# A two-helix minibinder against Thauera barstar

A tryptophan set in a loop, just ahead of an aspartate-rich helix, is the landmark of this site on barstar, the barnase inhibitor from Thauera. Beyond it lie a proline-containing loop, an aromatic and valine patch, and the target's N-terminal segment.

Target sequence: MTSHRPHAMREVRIDLAGCTDKAGVLERFATALRFPDWFGHNWDALADALCDLSWLPTPACRIVLSRPSALRAADPEVFATLLEILDDSAGYWAGVGVGFSCEIEENGRSGSDATPPASPFSGR

Starting binder, 65 residues: NPPPISLEEYERLTAQWQEENAAILDSLKAQLKEAYKSGDEEARKRANREVRELYEKFYKAILPQ

Modelled complex:
Amino acid sequence: MTSHRPHAMREVRIDLAGCTDKAGVLERFATALRFPDWFGHNWDALADALCDLSWLPTPACRIVLSRPSALRAADPEVFATLLEILDDSAGYWAGVGVGFSCEIEENGRSGSDATPPASPFSGR
Amino acid sequence: NPPPISLEEYERLTAQWQEENAAILDSLKAQLKEAYKSGDEEARKRANREVRELYEKFYKAILPQ
Repeated sequence: MTSHRPHAMREVRIDLAGCTDKAGVLERFATALRFPDWFGHNWDALADALCDLSWLPTPACRIVLSRPSALRAADPEVFATLLEILDDSAGYWAGVGVGFSCEIEENGRSGSDATPPASPFSGR
Repeated sequence: NPPPISLEEYERLTAQWQEENAAILDSLKAQLKEAYKSGDEEARKRANREVRELYEKFYKAILPQ
């Protein structure tokens, strides 16, 4: 183990269009990241799953959350909690040496040059 | 500098390692599933930790530094 740290990351797009509550967020994550059938559909289970990812070919993920406006408007506390969990997960994987990141794409995957938020925590 | 490990190669190495360690991985998976069914949070945390530790050792072995 003497090489530099190269790794490939898989882009995982999670579209939050029309999503307005915690159950919807959890379901979209479970679908996009192919969570196991034991997934409990609560925040603790999401946090555990995001720090595991052993059922995927690689845990190295670039998560793109698109179109969060409905969720942010309907339930800003759920949106904030989601971002905290994602940040905690990114910190965990950084300690392992595996690439893991999350970014927010306010207007979806258009050709526009959308400016990402200053951090995943902004909630904009 | 050395070329990055491609996604295909990373996936192949992972599959090979999983096959070589199938007995312990299957055992841990069964323990985790049972802990979730029983609602035993301490057993769940232990099984999750063991899975993560086993995979962390693998990841550190195939990723430099």

Every structure and outcome here reflects a computed view of the interface, and none is measured. Each mutant is compared with its parent, the best design up to that point. Edited positions always belong to the binder.

## Helix 1 and the chain ends

The first mutant, E11→L/P64→A, is less likely to bind than the starting design, by the model. It removes a charge from helix 1 and a proline from the C-terminal tail. Neither design can be placed reliably on the target, so contacts offer no explanation, and the edits are dropped.

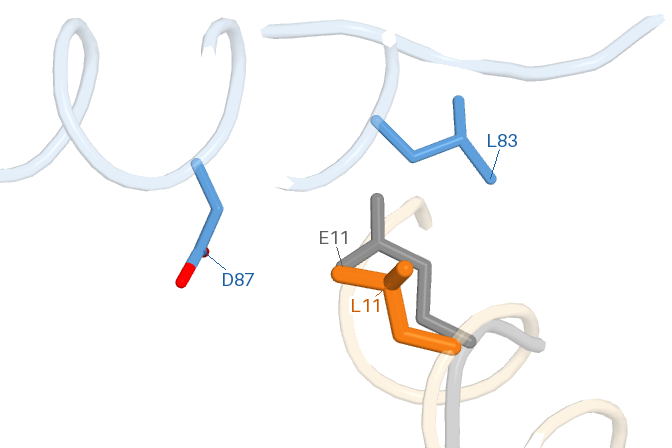
E11→L near target L83 and D87, with the old binder overlaid on the new pose, the old side chain gray, the new one orange and target residues blue. Only one of the repeated predictions is pictured each time, with dashes for its possible hydrogen bonds; the discussion ignores those that don't recur across predictions.

Y10→F/L32→V is predicted to boost binding greatly, and it becomes the parent. The binder now has a defined pose, with F10 against target P59 and V32, farther along helix 1, against the loop tryptophan, target W38. Shedding a hydroxyl may suit the nonpolar proline, and a shorter side chain may leave room for the indole, but the two effects cannot be separated.

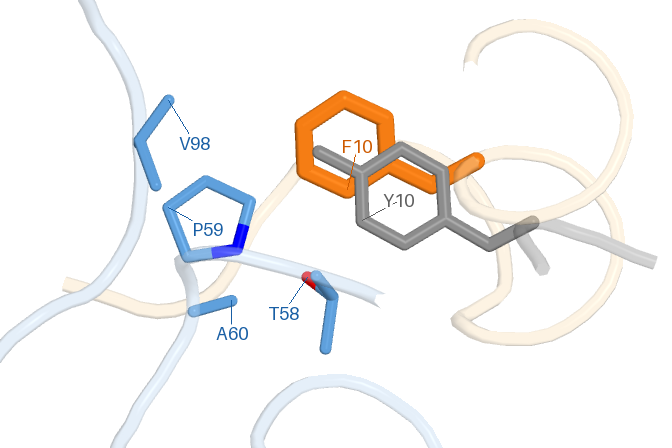
Y10→F beside target T58, P59, A60 and V98.

For N1→E/K29→V the predicted effect is negative, so the parent stands. Position 1 has no lasting contact either way. On helix 1, K29 hydrogen-bonds to target S54, whereas valine only grazes target W38. Binder Y36 also loses its hydrogen bond to target D48, and binder R44 its salt bridge to target D44. These polar losses probably outweigh new packing between binder P4 and target P6.

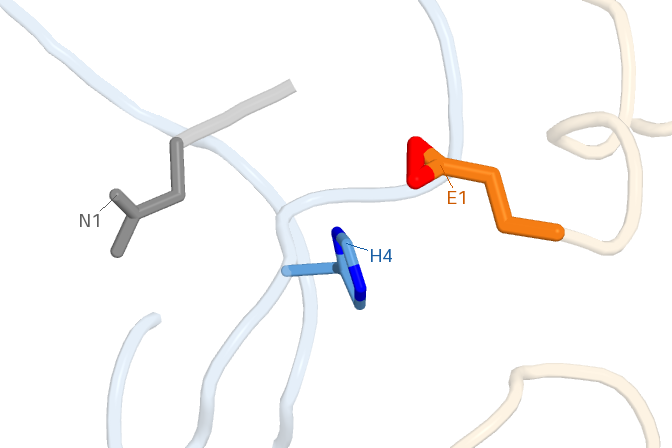
N1→E near target H4, with the old binder overlaid on the new pose.

T14→I/V51→I makes binding more likely, by the model, and both edits carry forward. T14 on helix 1 has no consistent partner, but isoleucine rests against target T58. Position 51 on helix 2 merely trades a glancing contact with target D52 for one with S54. Binder E56 gains a hydrogen bond to target Y92, while some packing by binder L7, K33 and Y36 disappears. Added nonpolar surface at 14 is a plausible cause, though it is never tested alone.

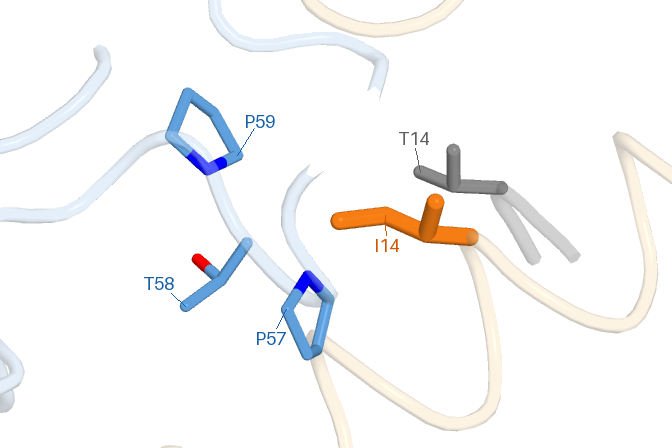
T14→I alongside target P57, T58 and P59.

## Helix 2 and the start of helix 1

P4→E/Y59→L is predicted to diminish binding sharply and is discarded. Y59 on helix 2 spans target P59, W93, V96 and V98; leucine keeps the others but no longer reaches P59. In the binder's N-terminal loop, position 4 moves from target P6 to H7. The salt bridge from binder E11 to target R124 goes too, as does the bond from binder E56 to target Y92. The broad tyrosine ring may help seat the whole helix.

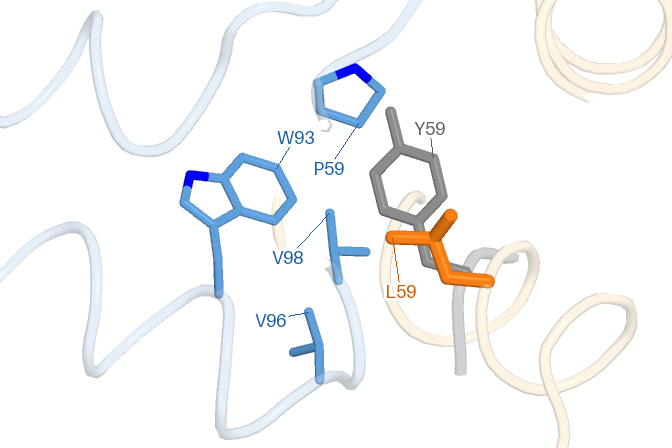
Y59→L among target P59, W93, V96 and V98.

With E11→Q/E56→S, the predicted effect is strongly negative, and the parent stays. E11 forms salt bridges with target R10 and R124 and lies against P57 and T58; neutral glutamine retains only the P57 contact. On helix 2, serine gives up E56's hydrogen bond to target Y92 and just brushes Y92 and V96. The pose shifts, pulling binder I14 off target T58. Either the lost charge pairing or the shorter reach could be responsible.

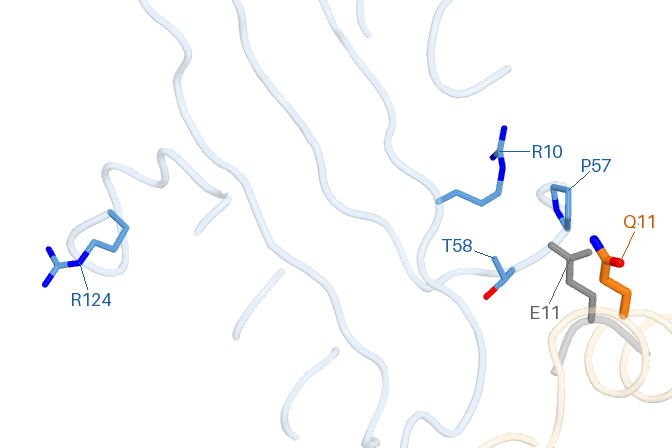
E11→Q with target R10, P57, T58 and R124.

The mutant R44→Y/R52→W is far less likely to bind, by the model, and is set aside. In the parent these helix 2 arginines lean on target W38 and C51, respectively; the mutant has no dependable placement at all. Swapping flexible cations for bulky rings probably suits this acidic stretch, with target D44, D48 and D52, poorly.

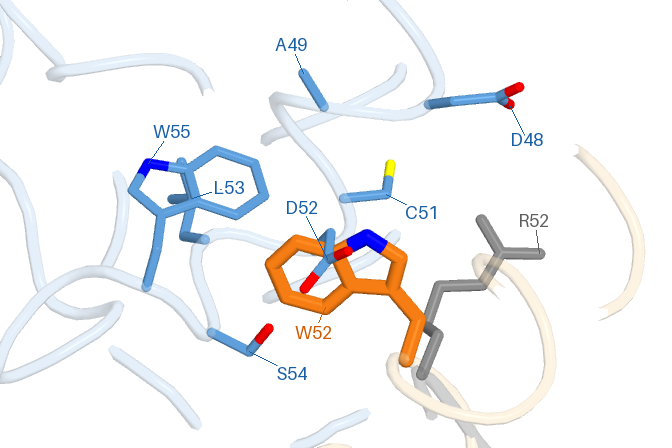
R52→W overlaid on the parent's pose, near target D48, C51, D52, S54 and W55.

L7→E/Y59→L has a strongly negative predicted effect and is not kept. In the parent, L7 on helix 1 sits against target A8 and R10, and Y59 covers the patch around target W93. The mutant's pose is too uncertain to read. Y59→L is now common to two large setbacks, which casts suspicion on it without clearing the accompanying edits.

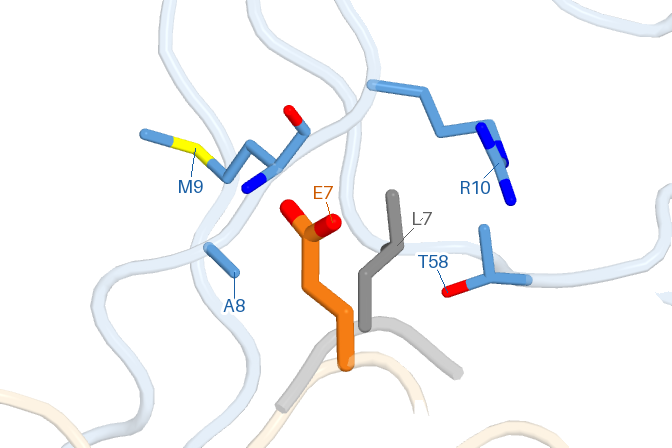
L7→E overlaid on the parent's pose, near target A8, M9, R10 and T58.

## The middle of the site, around target D52 and S54

K29→H/Y55→Q is predicted to boost binding, and this mutant takes over as parent. K29 has no stable contact by this stage, whereas histidine lies against target W38 and hydrogen-bonds to D52 and S54. On helix 2, Y55 simply rests on target S54; glutamine bonds to the target's C51 backbone and to Y92 while packing against D52 and W93. Both new side chains can donate and accept hydrogen bonds, which seems to suit this polar center.

The pose shifts as well. Binder I14 reaches target P57, binder W17 meets target S54, and binder Q18 bonds to the backbone of target L56. In exchange, binder L7, F10 and E11 let go of target R10, P59 and R124, respectively.

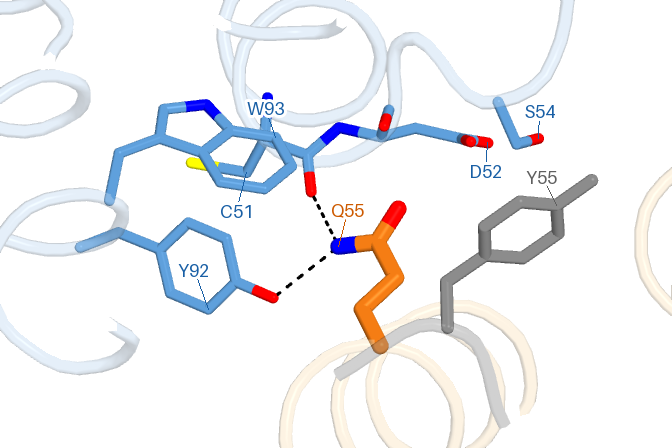
Y55→Q among target C51, D52, S54, Y92 and W93.

By the model, H29→V/V32→I is less likely to bind, so neither edit survives. Isoleucine at 32 meets target W38 just as valine does. Valine at 29, however, has no polar side-chain atoms and loses all of histidine's contacts, and the recent gains at binder I14, W17 and Q18 vanish. Position 29 is the likelier cause, consistent with the earlier mutant carrying valine there.

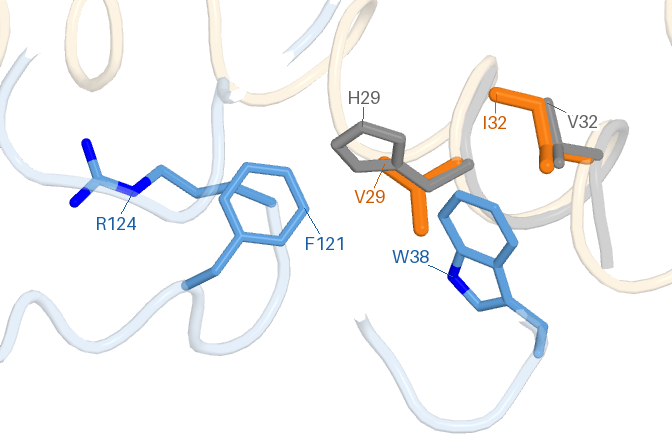
H29→V/V32→I with target W38, F121 and R124, the old binder overlaid on the new pose.

## The rims of the interface

P4→Y/K60→H leaves predicted binding about the same, and the parent is retained. Tyrosine lies on target P6 as proline does. At the end of helix 2, histidine keeps lysine's contact with target V96 and adds a hydrogen bond to the G95 backbone, while binder P64 picks up target P6. Extra contacts at this edge apparently count for little.

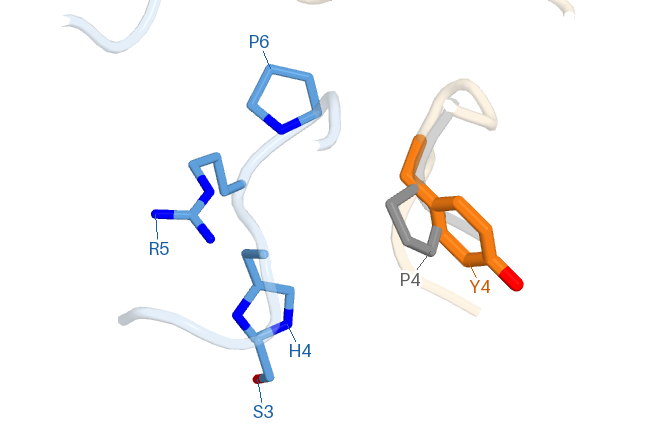
P4→Y beside target S3, H4, R5 and P6.

The predicted effect of L7→D/I51→V is roughly neutral, and the edits are not adopted. Aspartate stays against target A8 and adds hydrogen bonds to target H7 and the A8 backbone, and V51 settles onto target D52. Binder E11 and I14 both leave target P57, perhaps cancelling those gains. Since an acid is tolerated at 7 here, Y59→L looks more suspect in L7→E/Y59→L, although the parent and the acid differ.

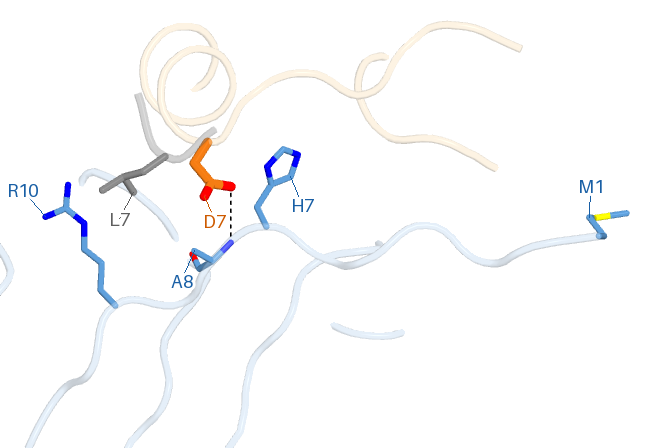
L7→D with target M1, H7, A8 and R10.

## Across the site, from target W38 to W93

Y36→I/Y59→V is predicted to diminish binding, leaving the parent in place. Y36, at the end of helix 1, covers target W38, G40 and A45 and hydrogen-bonds to D48; isoleucine holds only W38. Valine at 59 touches target V96 and V98 but misses P59 and W93. At both positions, a branched aliphatic side chain seems to lack the ring's reach.

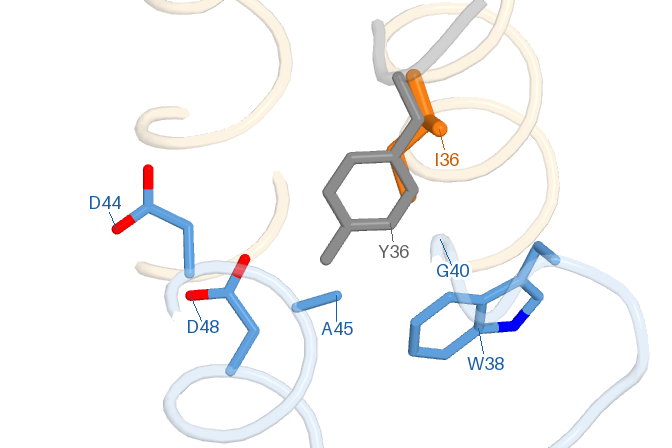
Y36→I near target W38, G40, D44, A45 and D48.

E11→M/V32→Q is about as likely to bind as its parent, by the model, and goes no further. Methionine keeps target P57 but loses T58 and the salt bridge to R10. Glutamine only skims target W38, D48 and D52, while binder R52 gains packing on target C51. The contacts do not explain why these losses cost so little, but the charge at 11 appears dispensable in this parent.

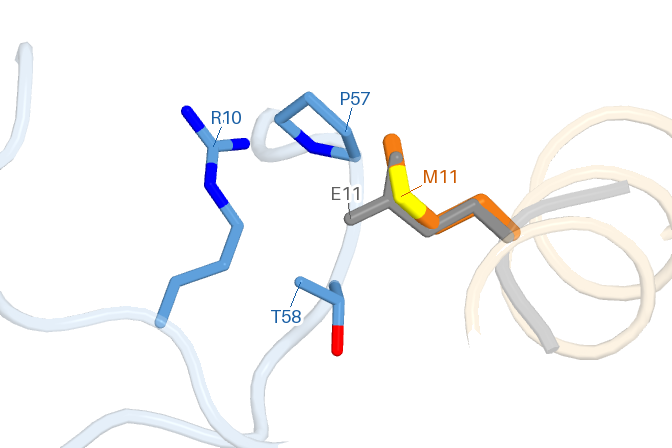
E11→M beside target R10, P57 and T58.

For D26→E/Q55→R, the model makes binding much less likely, and the mutant is dropped. Position 26 on helix 1 has no persistent contact in either form. Arginine keeps glutamine's partners and even adds a salt bridge to target D52. Yet binder W17, Q18 and Y36 lose their contacts with target S54, L56 and G40, respectively. The longer side chain may be accommodated at the expense of helix 1, though an effect of E26 cannot be excluded.

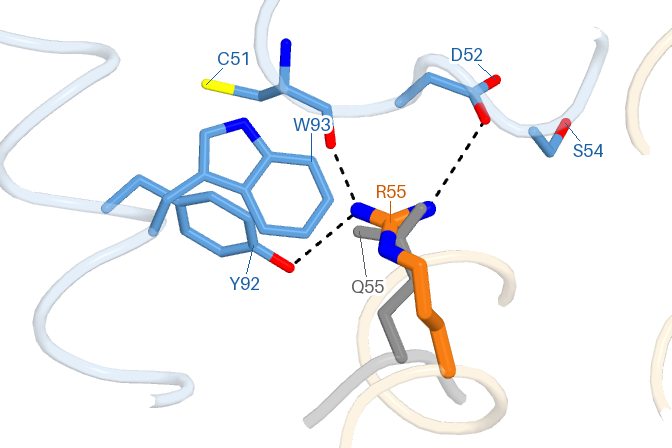
Q55→R among target C51, D52, S54, Y92 and W93.

I51→Y/Y59→I is predicted to diminish binding greatly, so the parent remains. Where I51 hardly reaches target D52, tyrosine packs against D52 and S54 and hydrogen-bonds to the serine. Isoleucine at 59 loses target P59 and W93, and binder I14, W17 and Q18 lose contacts along the target's S54 to P57 loop. The missing ring at 59 may be to blame, or the added bulk at 51 may displace helix 1.

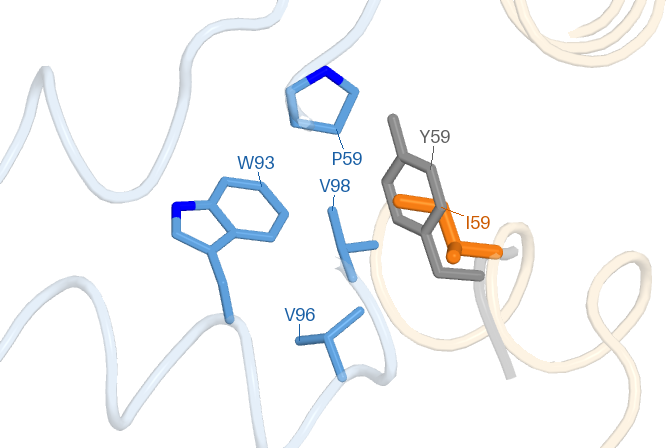
Y59→I among target P59, W93, V96 and V98.

## The whole interface

The best design overall is the one produced by K29→H/Y55→Q, and it carries Y10→F/T14→I/K29→H/L32→V/V51→I/Y55→Q. By the model it is far more likely to bind than the start, and its interface is predicted with confidence.

Final sequence: NPPPISLEEFERLIAQWQEENAAILDSLHAQVKEAYKSGDEEARKRANREIRELQEKFYKAILPQ

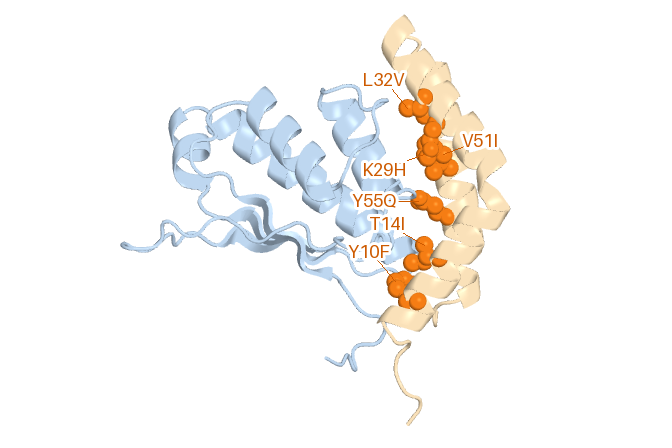
The whole final complex, with the target pale blue, the binder pale orange and side chains that differ from the start as orange spheres.

The predictions favor a binder with a polar center and packing on either side, although paired edits make each assignment an inference. In the center, they favor medium-sized hydrogen-bonding side chains: histidine at 29 for target D52 and S54, and glutamine at 55 for the target's C51 backbone and Y92. Binder W17 and Q18 hold the adjoining loop, with a nonpolar residue at 14 on target P57 and T58.

On one flank, the favored design surrounds target W38 with binder H29, V32, K33 and Y36, and offers binder R44 to target D44 and D48. On the other, it spreads binder Y59 across target P59, W93, V96 and V98. Binder positions 4, 7, 11, 32, 51 and 60 each accept at least one substitution with little predicted change.

The predictions argue against aliphatic replacements for Y59, since every mutant with one falls behind. They also disfavor valine at 29, aromatic rings replacing the arginines at 44 and 52 together, and probably arginine at 55. A new local salt bridge or hydrogen bond seems a poor trade when helix 1 loses its hold on the target's S54 to P57 loop.